# Designing a nanobody against a DUF2007 domain

How does a binder grip a surface where greasy side chains lie among negative charges? Covering the hydrocarbon can pay, but stripping water from a carboxylate is costly unless hydrogen bonds replace it. That was the problem posed by a largely helical site on a DUF2007 domain-containing protein from Hyphomicrobiales. All structures and binding effects described here were predicted by computation, not measured.

The target sequence: MEIIARVPDATLARSLIVALRAYGFHPEDAQDGGLPGITDPIFGRGVPIRVPEEEAEDCRVLAAELLKEMQAR

The starting nanobody, numbered sequentially rather than by an antibody scheme: QVQLVESGGGLVRPGGSLRLSCAASGSIDDFAIMGWYRQAPGKQRELVARIFIAGRTNYADSVKGRFTISRDNAKNAVYLQMNSLKPEDTAVYYCNAQDRRNLSLEYWGQGTQVTVSS

Predicted complex (target, then binder):
């Protein structure tokens, strides 16, 4: 699994995951398995979006455009 | 304006092969997604195969193992190699592309007829 984006909130993360799944990709849910406080989005790290390594390059391209469209509103 | 131009359709016997080609003209931008859809008489248009800019592919279950999609990013072109053709593959095949900078912006070709018949 490879991180292809970090997004500022869980709602945006869920929207991106749904969109990537609609294109046939396999993003993980926004569970990173980290310790409390280490992976907390409040520290400004954002919610990581992970996909299989073989999907990563295409997902980065799609996520960049999808996030731009979702955040422009 | 972007125009998609298909070629390679025709009549072939069952078990035969065809290769479809589609090239974009007038394109300023790259496409995030290129692909092929088909529509048989009396049926809804369905996805056959699509290929993303970095090479990831999706295929309809009915064509897996028989069809291969590929793309040439430098030419903004997409190809569909169709092997082991069956009468069920008879349809009009449409080229499709989605703009890299605006995924809602789709382009369609006018279609090319593929007929698989004895």
């Amino acid at each position: 699994m490879e991180i292809i984006a970090r997004v500022p909130d869980a709602t945006l993360a869920r929207s991106l995951i749904v969109a990537l799944r609609a294109y046939g990709f396999h993003p993980e849910d926004a569970q990173d398995g980290g310790l409390p406080g280490i992976t907390d989005p409040i520290f400004g790290r954002g919610v990581p979006i992970r996909v299989p390594e073989e999907e990563a390059e295409d997902c980065r391209v799609l996520a960049a455009e999808l996030l731009k469209e979702m955040q422009a509103r | 304006q972007v125009q998609l131009v298909e070629s390679g359709g025709g009549l072939v016997r069952p078990g035969g092969s065809l290769r479809l080609s589609c090239a974009a003209s007038g394109s300023i931008d790259d496409f995030a997604i290129m692909g092929w859809y088909r529509q048989a008489p009396g049926k809804q248009r369905e996805l056959v195969a699509r290929i993303f800019i970095a090479g990831r592919t999706n295929y309809a279950d009915s064509v897996k193992g028989r069809f291969t999609i590929s793309r040439d990013n430098a030419k903004n072109a997409v190809y569909l190699q169709m092997n082991s053709l069956k009468p069920e593959d008879t349809a009009v095949y449409y080229c499709n592309a989605q703009d890299r900078r605006n995924l809602s912006l789709e382009y369609w070709g006018q279609g090319t007829q593929v007929t698989v018949s004895s």

At the outset, the binder's CDR2 lay across the target's Y23, F25, E55 and D58. I33 in CDR1 met the target's Y23 and L62, while L103 in CDR3 rested against the helix carrying L62 and L66. Each candidate was built from, and compared with, the best design so far, called the template.

1. The first candidate carried R56G in CDR2, and predicted binding was stronger. The arginine had lain against the target's F25, E55 and D58, forming a salt bridge with E55. Glycine kept only the backbone hydrogen bond to D58. Lost contacts hardly explain a gain, though the salt bridge was evidently dispensable. This became the template.

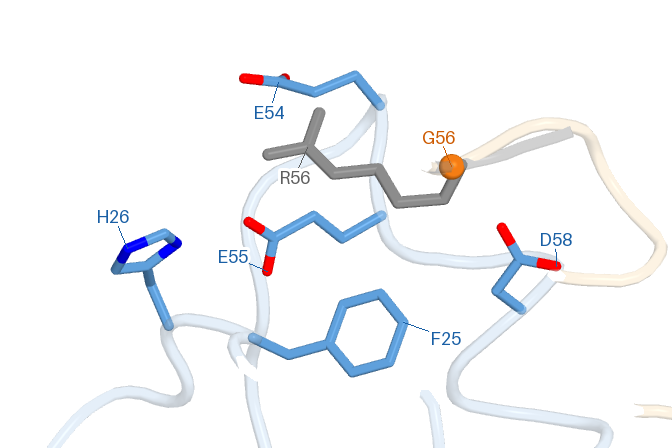
R56G near the target's F25, E55 and D58, with the old side chain gray, the new one orange and target residues blue. Only one of the repeated predictions is pictured each time, with dashes for its possible hydrogen bonds; the text counts only contacts that most of the models share.

2. Pairing I33R in CDR1 with F52Y in CDR2 was computed to be unfavorable. Arginine lost the isoleucine's hold on the target's Y23 and L62, and tyrosine met A22 and Y23 in place of the phenylalanine's broader patch. The binder shifted, and its R50 lost its hydrogen bonds to the target's backbone. A charge may have suited that greasy spot poorly, but neither edit was isolated. The template stayed.

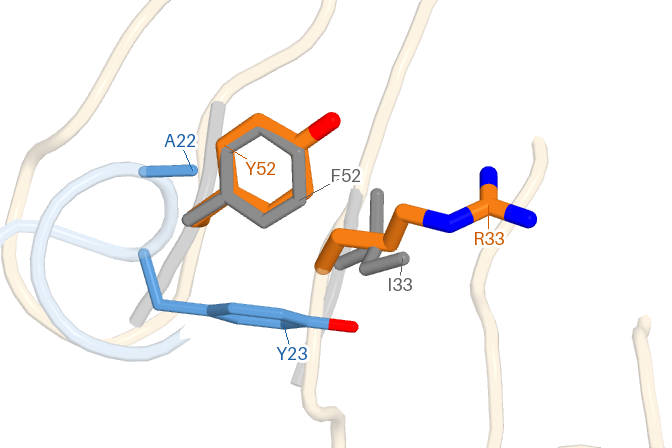
F52Y and I33R near the target's A22 and Y23, with the old binder laid onto the new pose.

3. With G56Y in CDR2 and S104K in CDR3, the candidate was expected to be a stronger binder. Tyrosine covered the target's F25, E55 and D58, kept the backbone bond to D58, and added hydrogen bonds to E55 and the G24 backbone. A ring with a polar tip plausibly suited this mixed surface. Lysine settled against the target's acidic E69, which serine had only grazed, so the credit could not be divided. Both edits were kept.

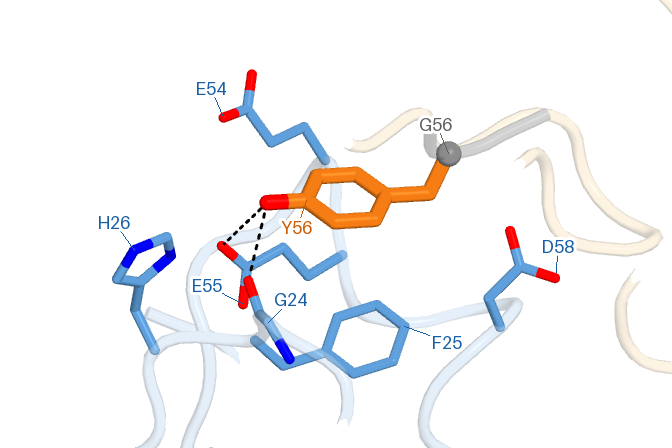
G56Y among the target's G24, F25, E55 and D58.

4. Next came A32L, F52Y and Q98V, one in each CDR, and predicted binding was stronger. Leucine reached the target's V61 and L62, a hydrophobic match that alanine had scarcely made. Y52 hydrogen-bonded to the target's Y23 backbone and stayed against F25 and D58, while valine gave up the glutamine's bond to Y23. The binder's N58 also gained a bond to the target's G24 backbone. All three edits entered the template, so F52Y was at least tolerable with I33 in place.

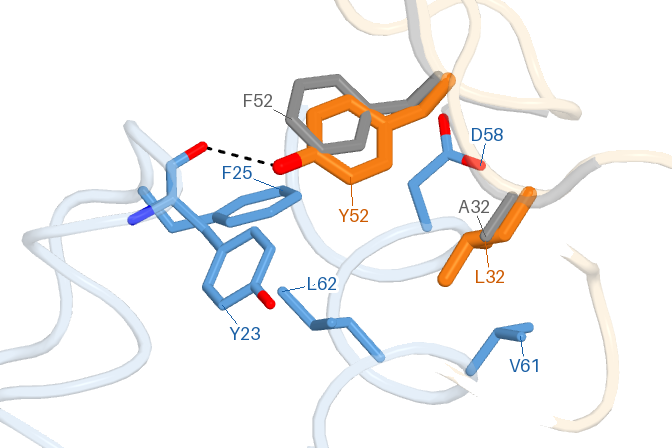
F52Y and A32L beside the target's Y23, F25, D58, V61 and L62.

5. R101Q in CDR3 left predicted binding about the same. Arginine had only brushed the target's E65, and glutamine brushed E65 and K68. A charge this peripheral apparently mattered little, and the template kept R101.

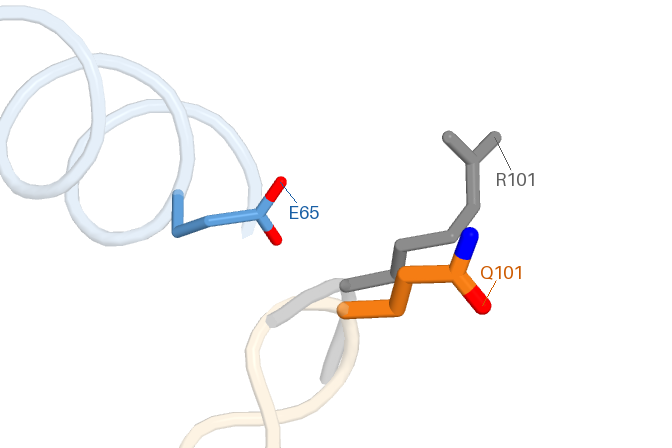
R101Q near the target's E65.

6. The CDR2 edits I53L and G55T were computed to be strongly unfavorable. Both original residues had hydrogen-bonded to the target's D58 through their backbones, and the candidate could not be placed reliably on the target. Glycine permits turn geometries that branched threonine resists, so the loop may have been distorted, although I53L could also have contributed. Neither was kept.

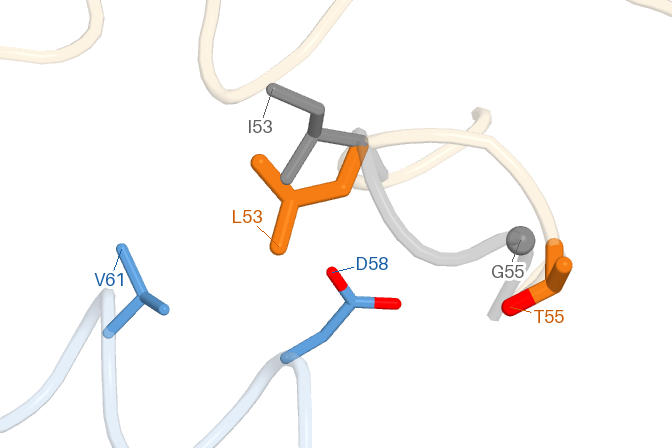
I53L and G55T near the target's D58 and V61, with the variant laid onto the earlier design's pose.

7. A candidate combining Y52G, Y56F and N58A in CDR2 was expected to be a much weaker binder. No dependable bound arrangement emerged. The edits removed a ring that had rested on the target's F25, along with the side-chain groups bonding to E55 and the backbone at Y23 and G24. That was probably too much to lose at once, and the template stood.

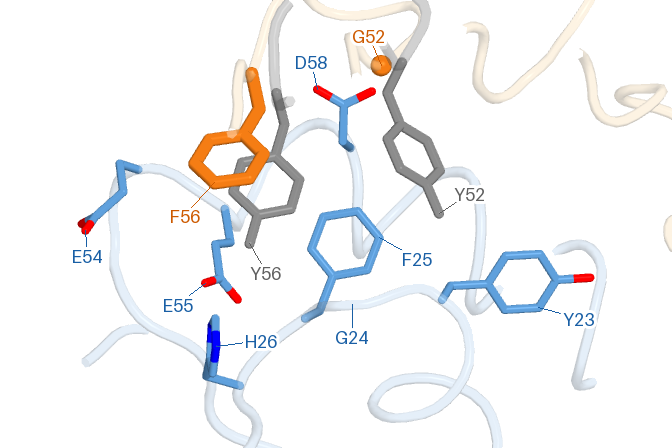
Y56F and Y52G near the target's Y23, G24, F25, E55 and D58.

8. Y56R, V98Q and K104S restored three starting residues, and predicted binding was far weaker. The binding geometry became uncertain. Losing the tyrosine's fit over the target's F25 and E55 was a plausible cause, since V98 and K104 had little or no contact in the template. Yet the starting design had accommodated all three residues, so context seemed to matter. The reversions were dropped.

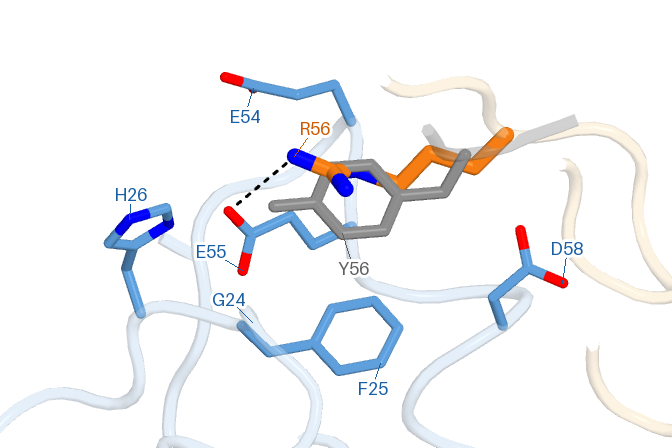
Y56R beside the target's G24, F25, E55 and D58.

9. For A54K, Y56N and N58Q in CDR2, predicted binding was weaker. Lysine lay along the target's E57 and D58. Asparagine found hydrogen bonds to D58 and the E54 backbone but lost E55 and G24, while glutamine bonded to the Y23 backbone instead of G24. The binder's R50 also let go of the target's Y23. The new polar contacts apparently did not repay these losses, and the template was unchanged.

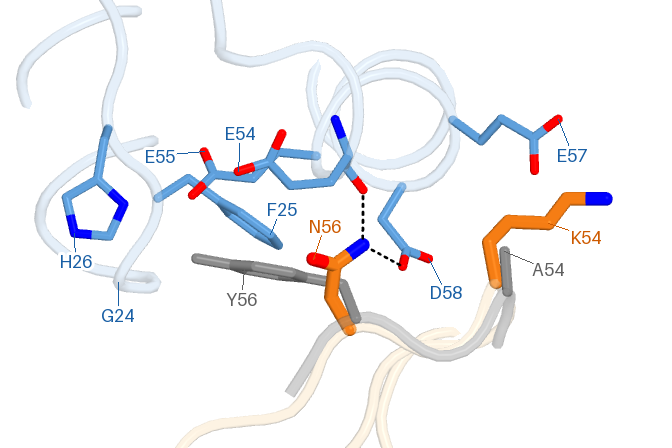
Y56N and A54K near the target's F25, E54, E55, E57 and D58.

10. Y56K together with K104N was computed to be highly unfavorable. K56 retained most of the tyrosine's contacts but not its hydrogen bond to the target's E55, and the binder's R50 and N58 no longer nestled against the target's Y23 and G24. Position 104 only skimmed the target's E69 either way. This suggested that a flexible cation was a poor substitute for the ring, though the contacts only partly explained so large a drop. Both edits were discarded.

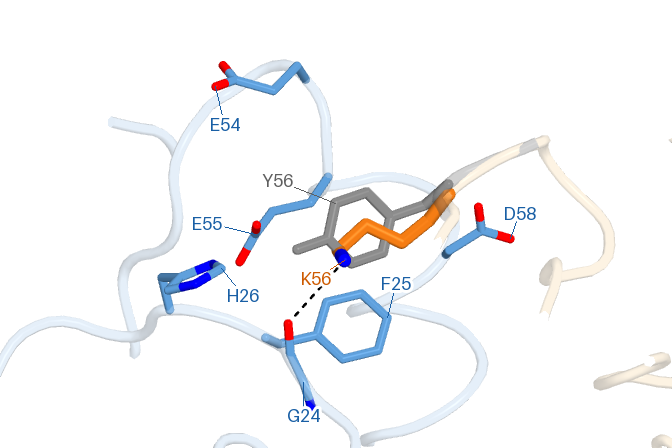
Y56K among the target's G24, F25, E55 and D58.

11. R50K and I53R in CDR2, with L103K in CDR3, gave a candidate expected to be a far weaker binder. It had no credible placement on the target. R50 had held the target's Y23, I53 had belonged to the turn around D58, and L103 had covered L62, E65, L66 and E69. Putting a charge against those leucines may have been costly despite the nearby acids, but any of the edits could have been responsible. The template remained.

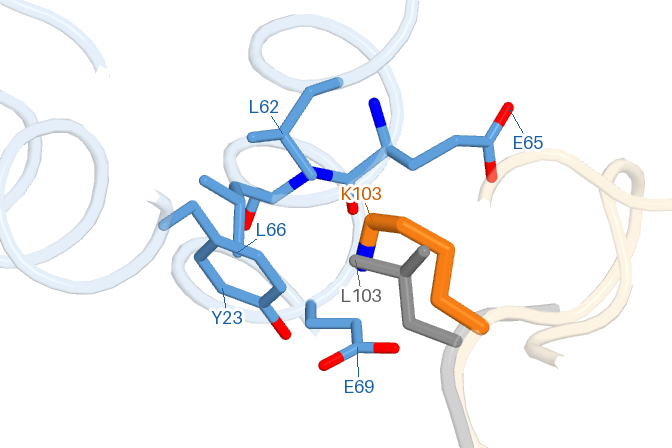
L103K near the target's L62, E65, L66 and E69, with the variant laid onto the earlier design's pose.

12. With Y52F and R100V, predicted binding was essentially unchanged. Phenylalanine traded the hydrogen bond to the target's Y23 for side-by-side contact and still touched F25 and D58. The binder's N58 lost the target's G24, while its R50 and L103 gained hydrogen bonds. Position 100 stayed marginal. The ring at 52 thus seemed more important than its hydroxyl, and the template was retained.

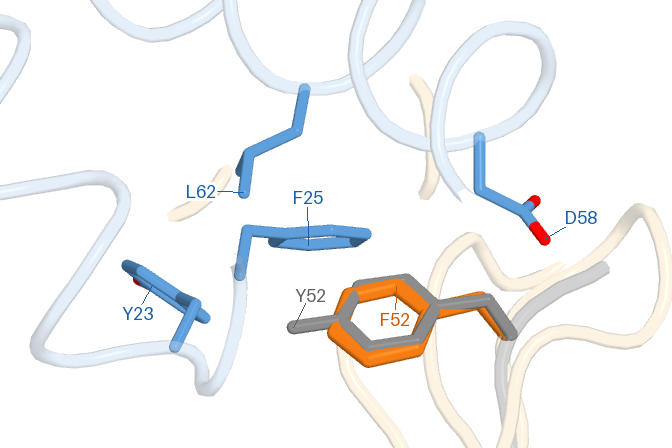
Y52F beside the target's Y23, F25, D58 and L62.

13. D29S in CDR1 was computed to be roughly neutral. Neither residue made lasting contact with the target, so removing this negative charge apparently did little, even opposite an acidic site. D29 stayed.

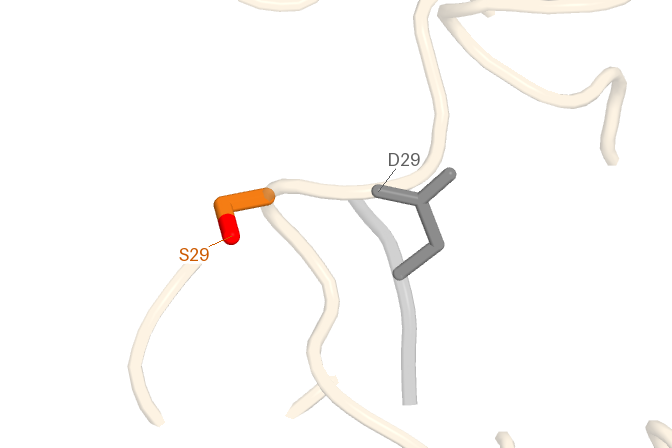
D29S, with the old binder laid onto the new pose and no target residue close enough to be drawn.

14. Predicted binding was much weaker with R50Y and R100L. Tyrosine still hydrogen-bonded to the target's Y23 backbone but lost the arginine's snug contact with that residue, and the binder's N58 came away from the target's G24. Position 100 remained peripheral and had tolerated valine, making R50Y the likelier cause. Neither edit was carried forward.

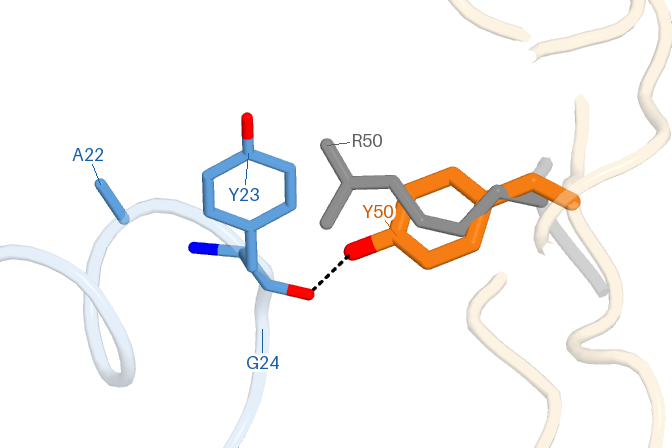
R50Y near the target's A22, Y23 and G24.

15. The candidate bearing L32Y, Y52F and I53Y was expected to be a weaker binder. Y32 kept the target's V61 and L62 and added a hydrogen bond to the D58 backbone. F52 behaved as before, Y53 kept its backbone bond to the target's D58, and the binder's N58 lost its bond to G24. The contacts gave no clear explanation, though Y52F's earlier tolerance pointed toward the bulky new tyrosines. The template stood.

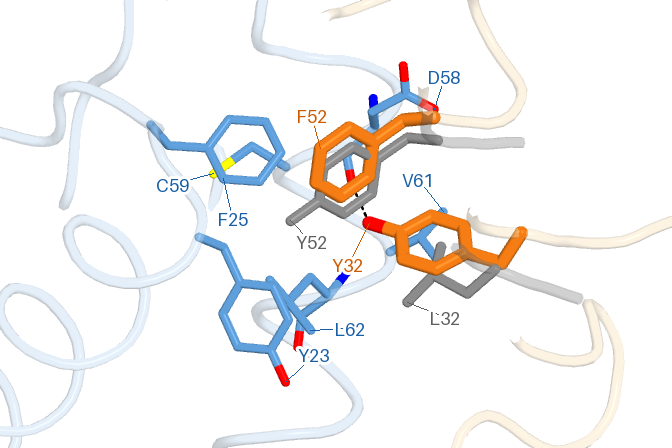
L32Y and Y52F near the target's Y23, F25, D58, V61 and L62.

16. N58T in CDR2 was computed to be unfavorable. Threonine still touched the target's G24 but lost the hydrogen bond to its backbone, and the binder's R50 no longer lay against the target's Y23. Candidate 12 had lost that G24 bond without net cost, so the disturbance to R50 may have mattered too. N58 was kept.

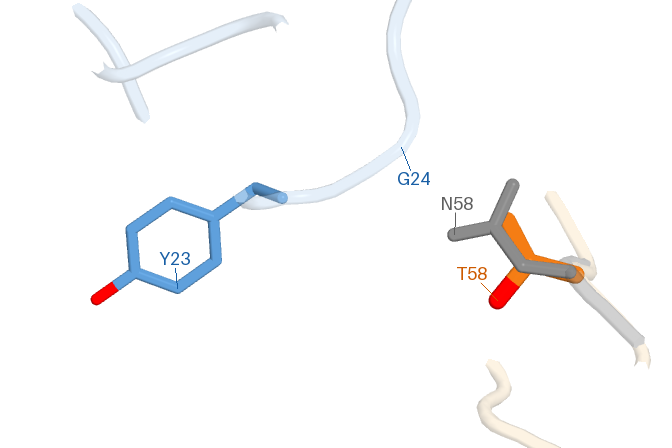
N58T beside the target's Y23 and G24.

Candidate 4 was therefore the best overall, differing from the start by A32L, F52Y, R56Y, Q98V and S104K. Its predicted binding was far stronger than the starting design's, and its interface was modelled with moderate confidence.

The final sequence: QVQLVESGGGLVRPGGSLRLSCAASGSIDDFLIMGWYRQAPGKQRELVARIYIAGYTNYADSVKGRFTISRDNAKNAVYLQMNSLKPEDTAVYYCNAVDRRNLKLEYWGQGTQVTVSS

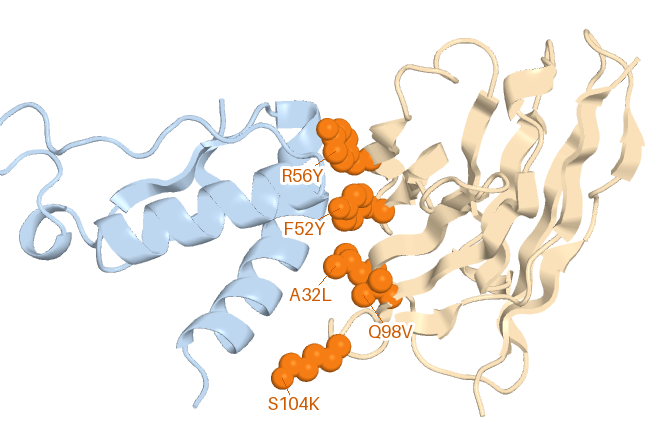
The final complex, with the target pale blue, the binder pale orange and side chains that differ from the start shown as orange spheres.

What did this target want? The predictions favored a binder whose CDR2 backbone, from 53 to 56, cradled the target's D58, with I53 and G55 left intact. They favored tyrosine at binder position 56, over the target's F25 and E55, and either tyrosine or phenylalanine at 52. The binder's R50 and N58 held the target's loop edge at Y23 and G24, and every candidate seen to lose R50's close fit against Y23 had weaker predicted binding. Aliphatic side chains at binder positions 32, 33 and 103 suited the hydrophobic patches formed by the target's Y23, V61, L62 and L66, while 29, 100 and 101 tolerated change.

Although mostly from combined edits, the predictions argued against crowding the CDR2 turn, putting charges at 33 or 103, and placing arginine or lysine at 56 simply because the site was acidic.